An arginine near the N terminus of the target, a DUF120 domain-containing protein from the Brucella/Ochrobactrum group, sets a positive charge beside a stretch of sheet lined with valines and histidines. A 76-residue minibinder lays its own strands against this surface. All structures and binding effects here are computed, and none has been tested at the bench.

Target: MIVFRGKISSGLGKHSELIIPGKKDLKNSPSDWPDRFAAGSLNVQITEYPSILQSSRKQLKALDQGLFPPTLVIPQNEIKNNSLRRKLFKPRRGTGQAWRATLHSNSLSMHVWVFRRIGSHMHDCIELISDKRIRENLNIRDQDEVHVVLHS

Starting binder: MKIDVDLPKNASPEEIEEAIKKEMEKRVSKDIDVSVNLLSKKEVLVVLEDKKTGDIKLLEFKLDSGGILELVKKIS

The predicted pose of the binder on its target:
């Protein structure tokens, strides 16, 4: 397992129009992949990287390239977009990747998924998704210090 | 709590993590998987997974230059 330290960010992606497929929409999802994700996502601004990712300023690029293997790979064609504008352009971002994870805050924890696309411009931020509303489930606020444990 | 860890001279981050892992494994039950994450030269996170329940505990330690681990916080 590897661990990120970070702070909760209010910056839900300006382009969070992606529909991440649930269990029934994927052929080979893990048994704990949700049937449906809750609306919205949660960003964690990373303040401390695990040692395996502590190269120069490109730590999350190494993660995206498979230095720590994802739990699930989601083909680009299975990731849909609600924006009509986005449907008119060829996608420039590639395959989706998800890591099984645990979010820890204020002596509480919950299962989450870290979701990223290959070619992500989020260099120091990770996006968390869940079938539960994370902020309400853990009673967390922007700038709260959290830890994200990625499972192997 | 303070734990003395025998660190090699000029140990790499991976060598430090492995030395801490071995020391922690002596102090926990066989049912606990230990993972060690060195966040900086002085900050160590230890992940304890209970293999029977799947429960995960996250502990924060401070590491000094002499190889002494001191428990700072039980995160969850």
């Amino acid at each position: 397992m590897i661990v990120f330290r970070g702070k909760i960010s209010s910056g839900l992606g300006k382009h969070s129009e992606l529909i991440i497929p649930g269990k029934k929409d994927l052929k080979n999802s893990p048994s704990d992949w949700p049937d449906r994700f809750a609306a919205g996502s949660l960003n964690v601004q990373i303040t401390e990287y695990p040692s395996i990712l502590q190269s120069s300023r490109k730590q999350l690029k190494a993660l995206d390239q498979g230095l720590f293997p994802p739990t699930l790979v989601i083909p680009q064609n299975e990731i849909k977009n609600n924006s009509l504008r986005r449907k008119l352009f060829k996608p420039r971002r590639g395959t989706g990747q998800a890591w099984r994870a645990t979010l820890h805050s204020n002596s509480l924890s919950m299962h989450v998924w870290v979701f990223r696309r290959i070619g992500s411009h989020m260099h120091d931020c990770i996006e968390l998704i869940s079938d539960k509303r994370i902020r309400e489930n853990l009673n967390i606020r922007d700038q709260d210090e959290v830890h994200v444990v990625l499972h192997s | 709590m303070k734990i003395d860890v025998d660190l090699p001279k000029n140990a790499s981050p991976e060598e430090i993590e492995e030395a801490i892992k071995k020391e922690m494994e002596k102090r926990v039950s066989k049912d606990i998987d230990v993972s060690v994450n060195l966040l900086s030269k002085k900050e160590v996170l230890v992940v304890l997974e209970d293999k029977k329940t799947g429960d995960i505990k996250l502990l924060e330690f401070k590491l000094d230059s002499g190889g002494i681990l001191e428990l700072v916080k039980k995160i969850s």

Edited positions always belong to the binder, and the residues they touch to the target.

## Trial 1: positions 45 and 56

The edits are L to Y at position 45 and I to V at position 56. L45 rests on target V3 and H147, and I56 on M1 and H151. The calculation strongly disfavors the pair, so the start remains the running best. No reliable pose emerges to explain why.

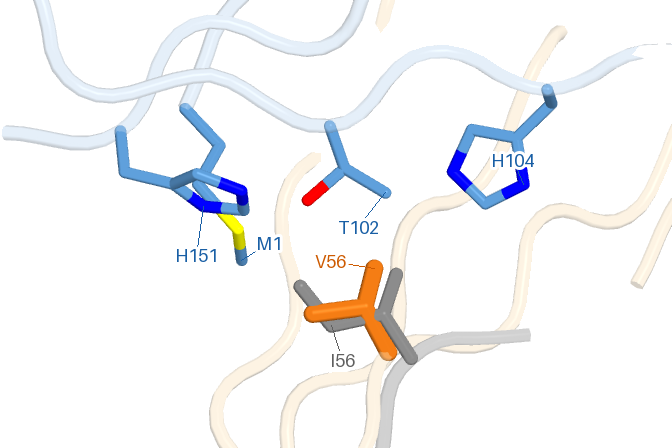
I to V at position 56 near target M1, H104 and H151, with the old side chain gray, the new orange and the target blue. Each close-up shows one of several predicted models, with close polar atoms joined by dashes; the text follows the consensus of the predictions, so the two can differ.

## Trial 2: positions 39 and 56

I to V at position 56 returns with L to F at position 39, where the strand 2 leucine touches target R5 and E48. This is expected to help greatly and becomes the running best. F39 spreads across V3, R5, E48, Y49 and P50, V56 shifts to T102 and H104, and the binder's helix settles against target S51 and I52. The ring plausibly fills a broad patch better, though neither edit is isolated.

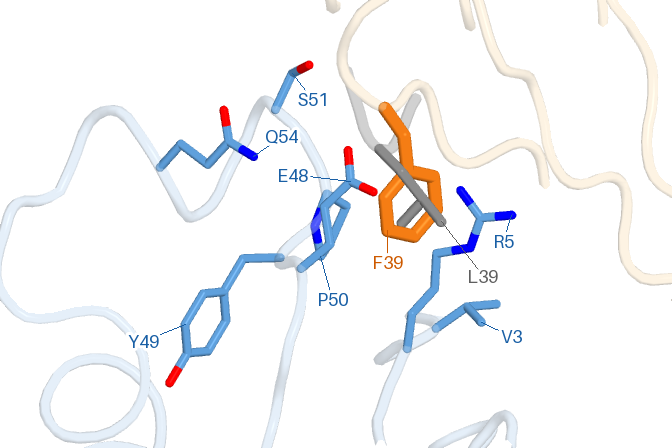
L to F at position 39, among target V3, R5, E48, Y49 and P50.

## Trial 3: positions 35 and 45

S to G at position 35 removes a hydrogen bond to the target M1 backbone, while L to Y at position 45 revisits the leucine on V3 and H147. The calculation favors this design, and both edits are carried forward. G35 only grazes M1. Y45 keeps the packing and hydrogen-bonds to R5 and H147, perhaps outweighing binder E60's lost salt bridge to R5. Both edits of trial 1 are now present, so their effect seems to depend on context.

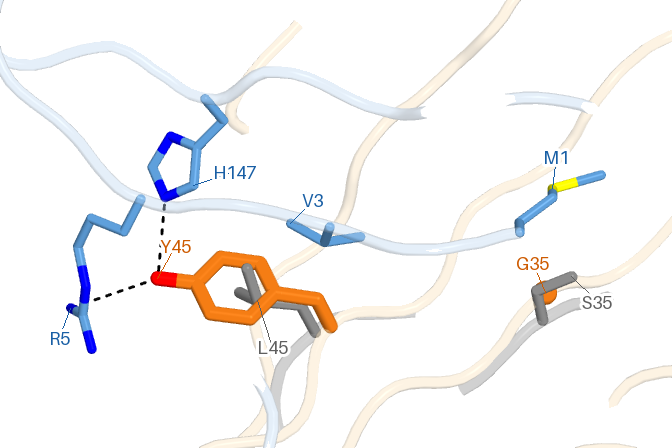
L to Y at position 45 and S to G at position 35, with target M1, V3, R5 and H147.

## Trial 4: positions 37 and 49

N to Q at position 37 accompanies E to K at position 49. N37 lies against target I2, V3 and P50 and bonds to the V3 backbone; E49 brushes M1 and H151. By the model, the variant is less likely to bind. Q37 keeps those contacts, but K49 finds no partner and the binder's helix loses its packing. The longer amide may shift the fit.

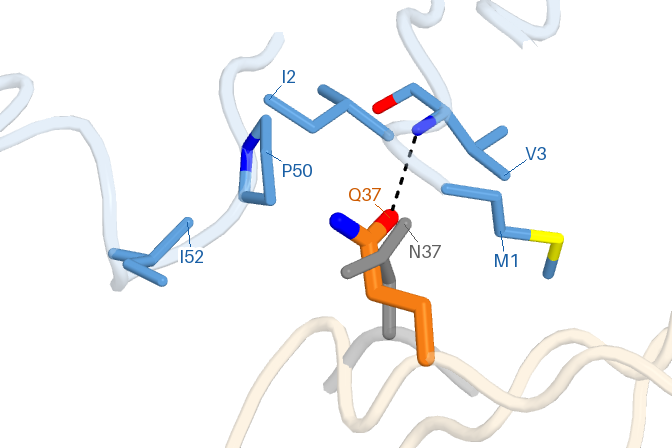
N to Q at position 37, beside target I2, V3 and P50.

## Trial 5: positions 17 and 38

Next come E to L at position 17, a helix residue skimming target I52, and L to Q at position 38, whose backbone bonds to S51. They are expected to hurt badly. Q38 retains the backbone bonding, but the binder's helix slips off S51 and I52, possibly because its packing within the binder changes.

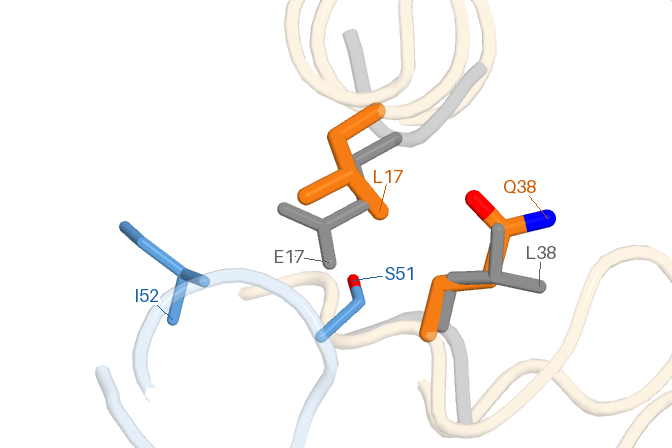
L to Q at position 38 and E to L at position 17, near target S51 and I52.

## Trial 6: positions 13 and 43

P to D at position 13 alters a contact with target S51, and E to Q at position 43 replaces a salt-bridge partner of R5. The model finds binding far less likely and cannot place the binder reliably. Losing either the charge pair or the proline's packing could be responsible.

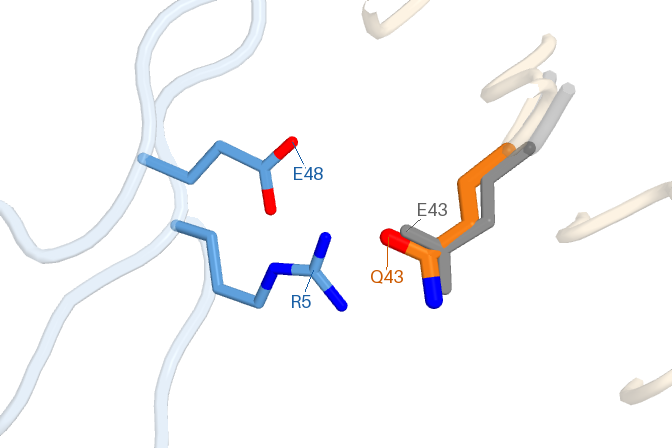
E to Q at position 43, overlaid on the earlier pose beside target R5 and E48.

## Trial 7: positions 24 and 39

M to F at position 24, which has no stable target contact, joins F to Q at position 39, whose ring covers target V3 and E48 through P50. The calculation heavily disfavors them. Q39 offers only a hydrogen bond to the Y49 backbone, probably a poor exchange for nonpolar packing, although F24 might also disturb the fold.

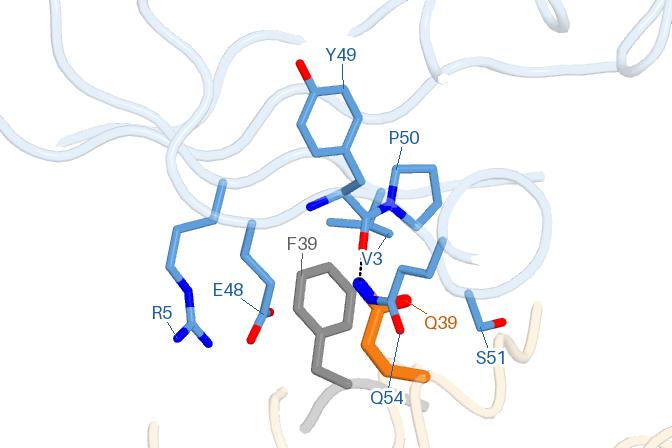
F to Q at position 39, with target V3, E48, Y49 and P50.

## Trial 8: positions 54 and 75

The edits are G to Y at position 54, whose backbone bonds to target H111, and I to N at position 75, a loop residue touching H147 and pairing backbones with S107. They are expected to hurt. Those contacts vanish, and binder S76 lets go of H104 and L108, suggesting a loosened tail.

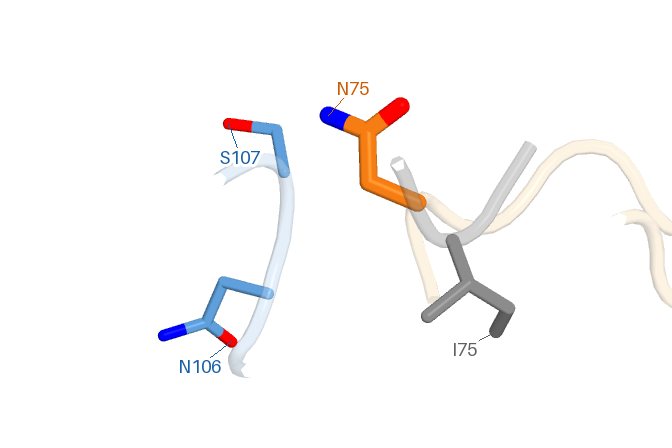
I to N at position 75 near target N106 and S107, with the old binder overlaid on the new pose.

## Trial 9: positions 17 and 58

E to Q at position 17, at the edge of target I52, comes with L to F at position 58, which sits on H104, H147 and V149. Binding is much less likely, by the model. F58 additionally reaches V3, but binder V56 and S76 lose packing. The ring may be wedging its neighbors away.

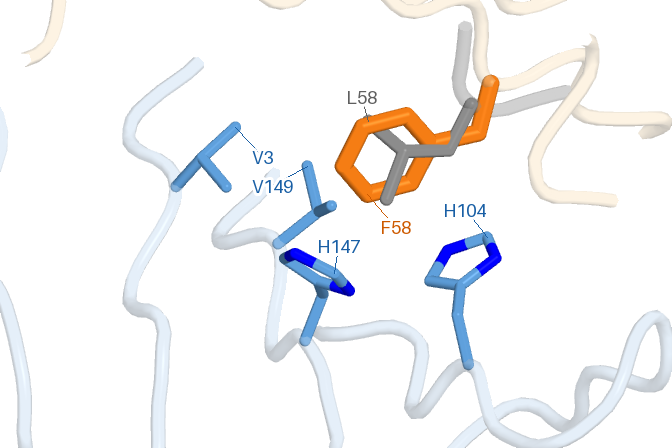
L to F at position 58, against target V3, H104, H147 and V149.

## Trial 10: positions 43 and 47

E to K at position 43 reverses the charge facing target R5, and V to M at position 47 lengthens a side chain lying on M1 and V149. The pair is sharply disfavored by the calculation. Without a dependable pose, charge repulsion and crowding remain guesses.

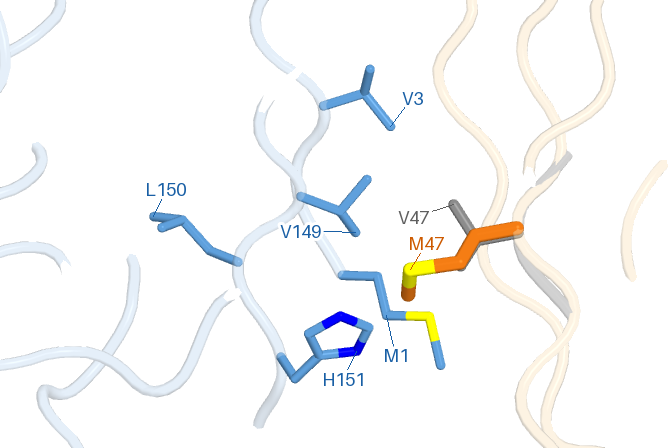
V to M at position 47, overlaid on the earlier pose near target M1 and V149.

## Trial 11: positions 37 and 45

N to A at position 37 removes the amide bonded to target V3, and Y to I at position 45 removes the hydroxyl serving R5 and H147. Predicted binding is about unchanged, and the running best stays. A37 still touches V3, and I45 covers V3 and H147, so packing may matter more here than hydrogen bonds.

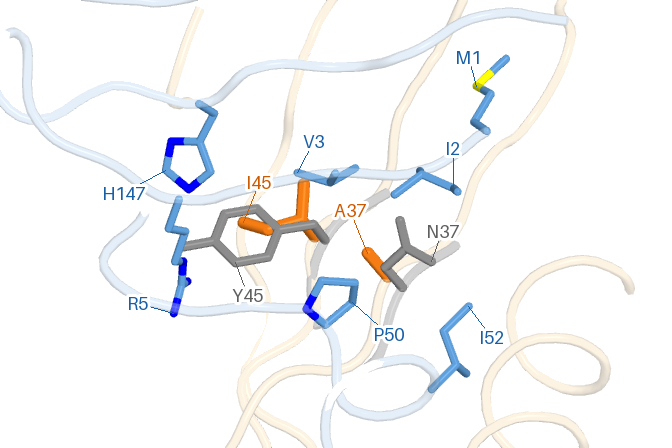
Y to I at position 45 and N to A at position 37, with target V3, R5 and H147.

## Trial 12: positions 43 and 47

E to W at position 43 and V to L at position 47 again change the strand 3 partners of target R5, M1 and V149. This is expected to hurt considerably. W43 finds no lasting contact, and L47 trades V149 for H151. The missing salt bridge and the altered fit could both contribute.

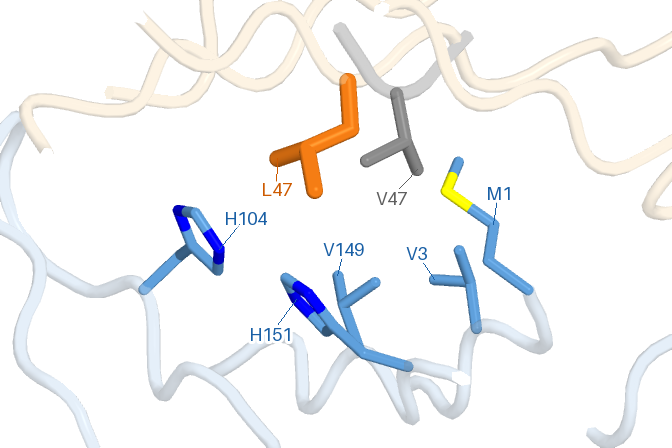
V to L at position 47, among target M1, V149 and H151.

## Trial 13: positions 37 and 40

N to L at position 37 and S to Y at position 40 replace residues that hydrogen-bond to target V3 and E48, respectively. The calculation strongly disfavors the result and gives no trustworthy pose. Since alanine at 37 is tolerated in trial 11, added bulk or the loss of serine seems a likelier cause than the missing amide.

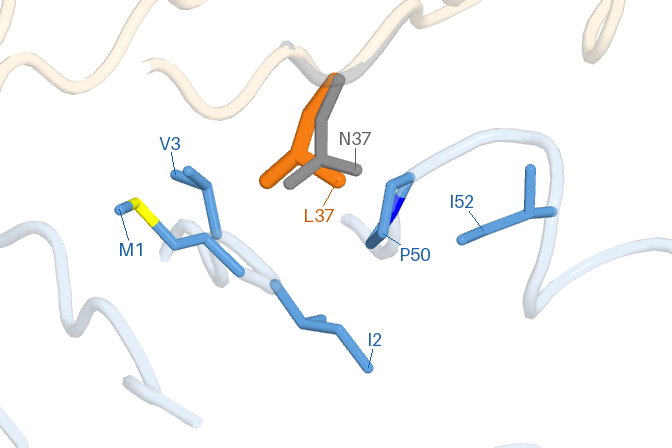
N to L at position 37, overlaid on the earlier pose by target I2, V3 and P50.

## Trial 14: positions 37 and 47

N to A at position 37, facing target I2, V3 and P50, now accompanies V to A at position 47, facing M1 and V149. The model makes this variant far less likely to bind. A37 keeps only V3, and A47 only M1. Comparison with trial 11 points toward the lost V149 contact, though position 45 also differs.

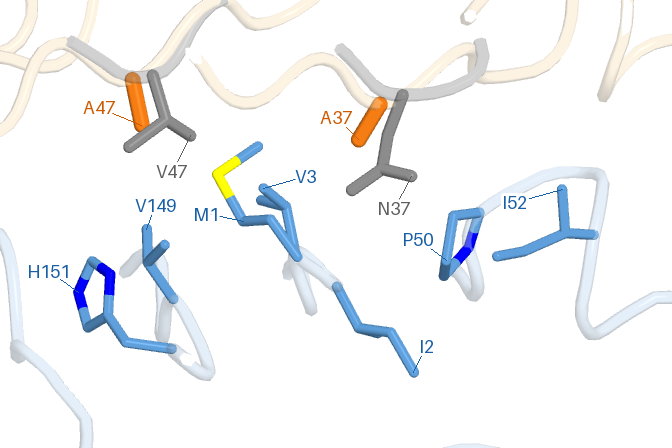
N to A at position 37 and V to A at position 47, with target M1, V3 and V149.

## Trial 15: positions 40 and 76

S to R at position 40 and S to N at position 76 change serines bonded to target E48 and H104, respectively. The calculation is roughly indifferent, and neither edit is kept. R40 turns to Q54, while N76 holds H104 and adds S109. These polar edges appear to offer alternative partners.

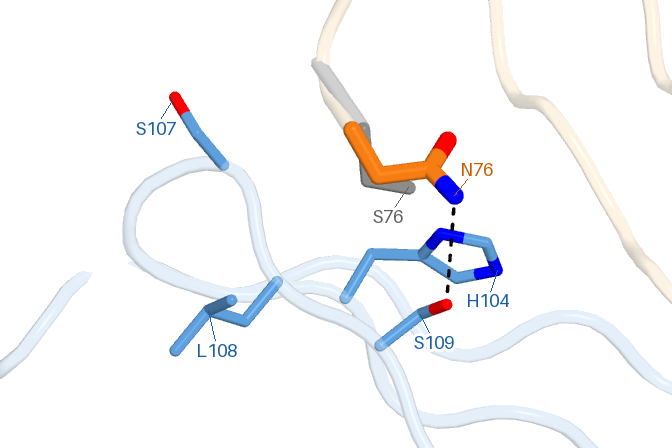
S to N at position 76, beside target H104, S107 and S109.

## Trial 16: positions 39 and 49

F to H at position 39 changes the ring over target V3 and E48 through P50, and E to R at position 49 changes a glancing contact with M1 and H151. Together they are expected to hurt greatly. H39 bonds to the V3 backbone but loses Y49, R49 stays unengaged, and the binder's helix loses its packing. A smaller, more polar ring may cover this patch poorly.

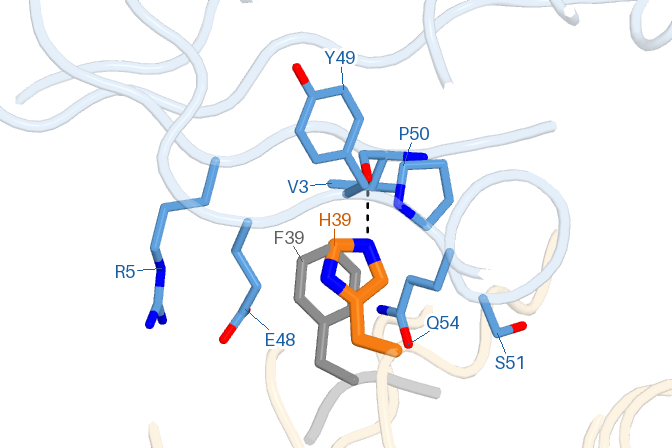
F to H at position 39, with target V3, E48, Y49 and P50.

## What the target wants

The overall best is the design from trial 3, predicted to be far more likely to bind than the start. It carries G35, F39, Y45 and V56.

Final binder: MKIDVDLPKNASPEEIEEAIKKEMEKRVSKDIDVGVNLFSKKEVYVVLEDKKTGDVKLLEFKLDSGGILELVKKIS

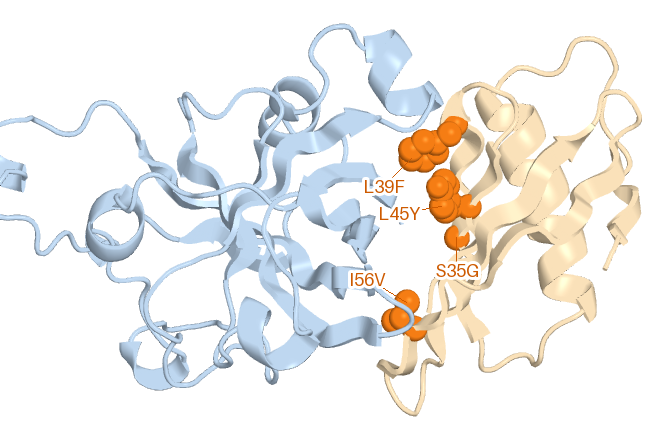
The final complex, with the target pale blue, the binder pale orange and side chains changed from the start as orange spheres.

Because edits come in pairs, individual preferences are inferred. The predictions favor a nonpolar center on the binder: phenylalanine at 39 over target V3, Y49 and P50, tyrosine or perhaps isoleucine at 45 on V3 and H147, valine at 47 on M1 and V149, and leucine at 58 against H104 and H147. Around it, they favor glutamate at 43 facing target R5, a small side chain at 37, a helix seated on S51 and I52, and a tail with isoleucine at 75 and a polar residue at 76. They disfavor designs that make 39 polar, resize 47, enlarge 37 or 58, or give up the negative charge at 43.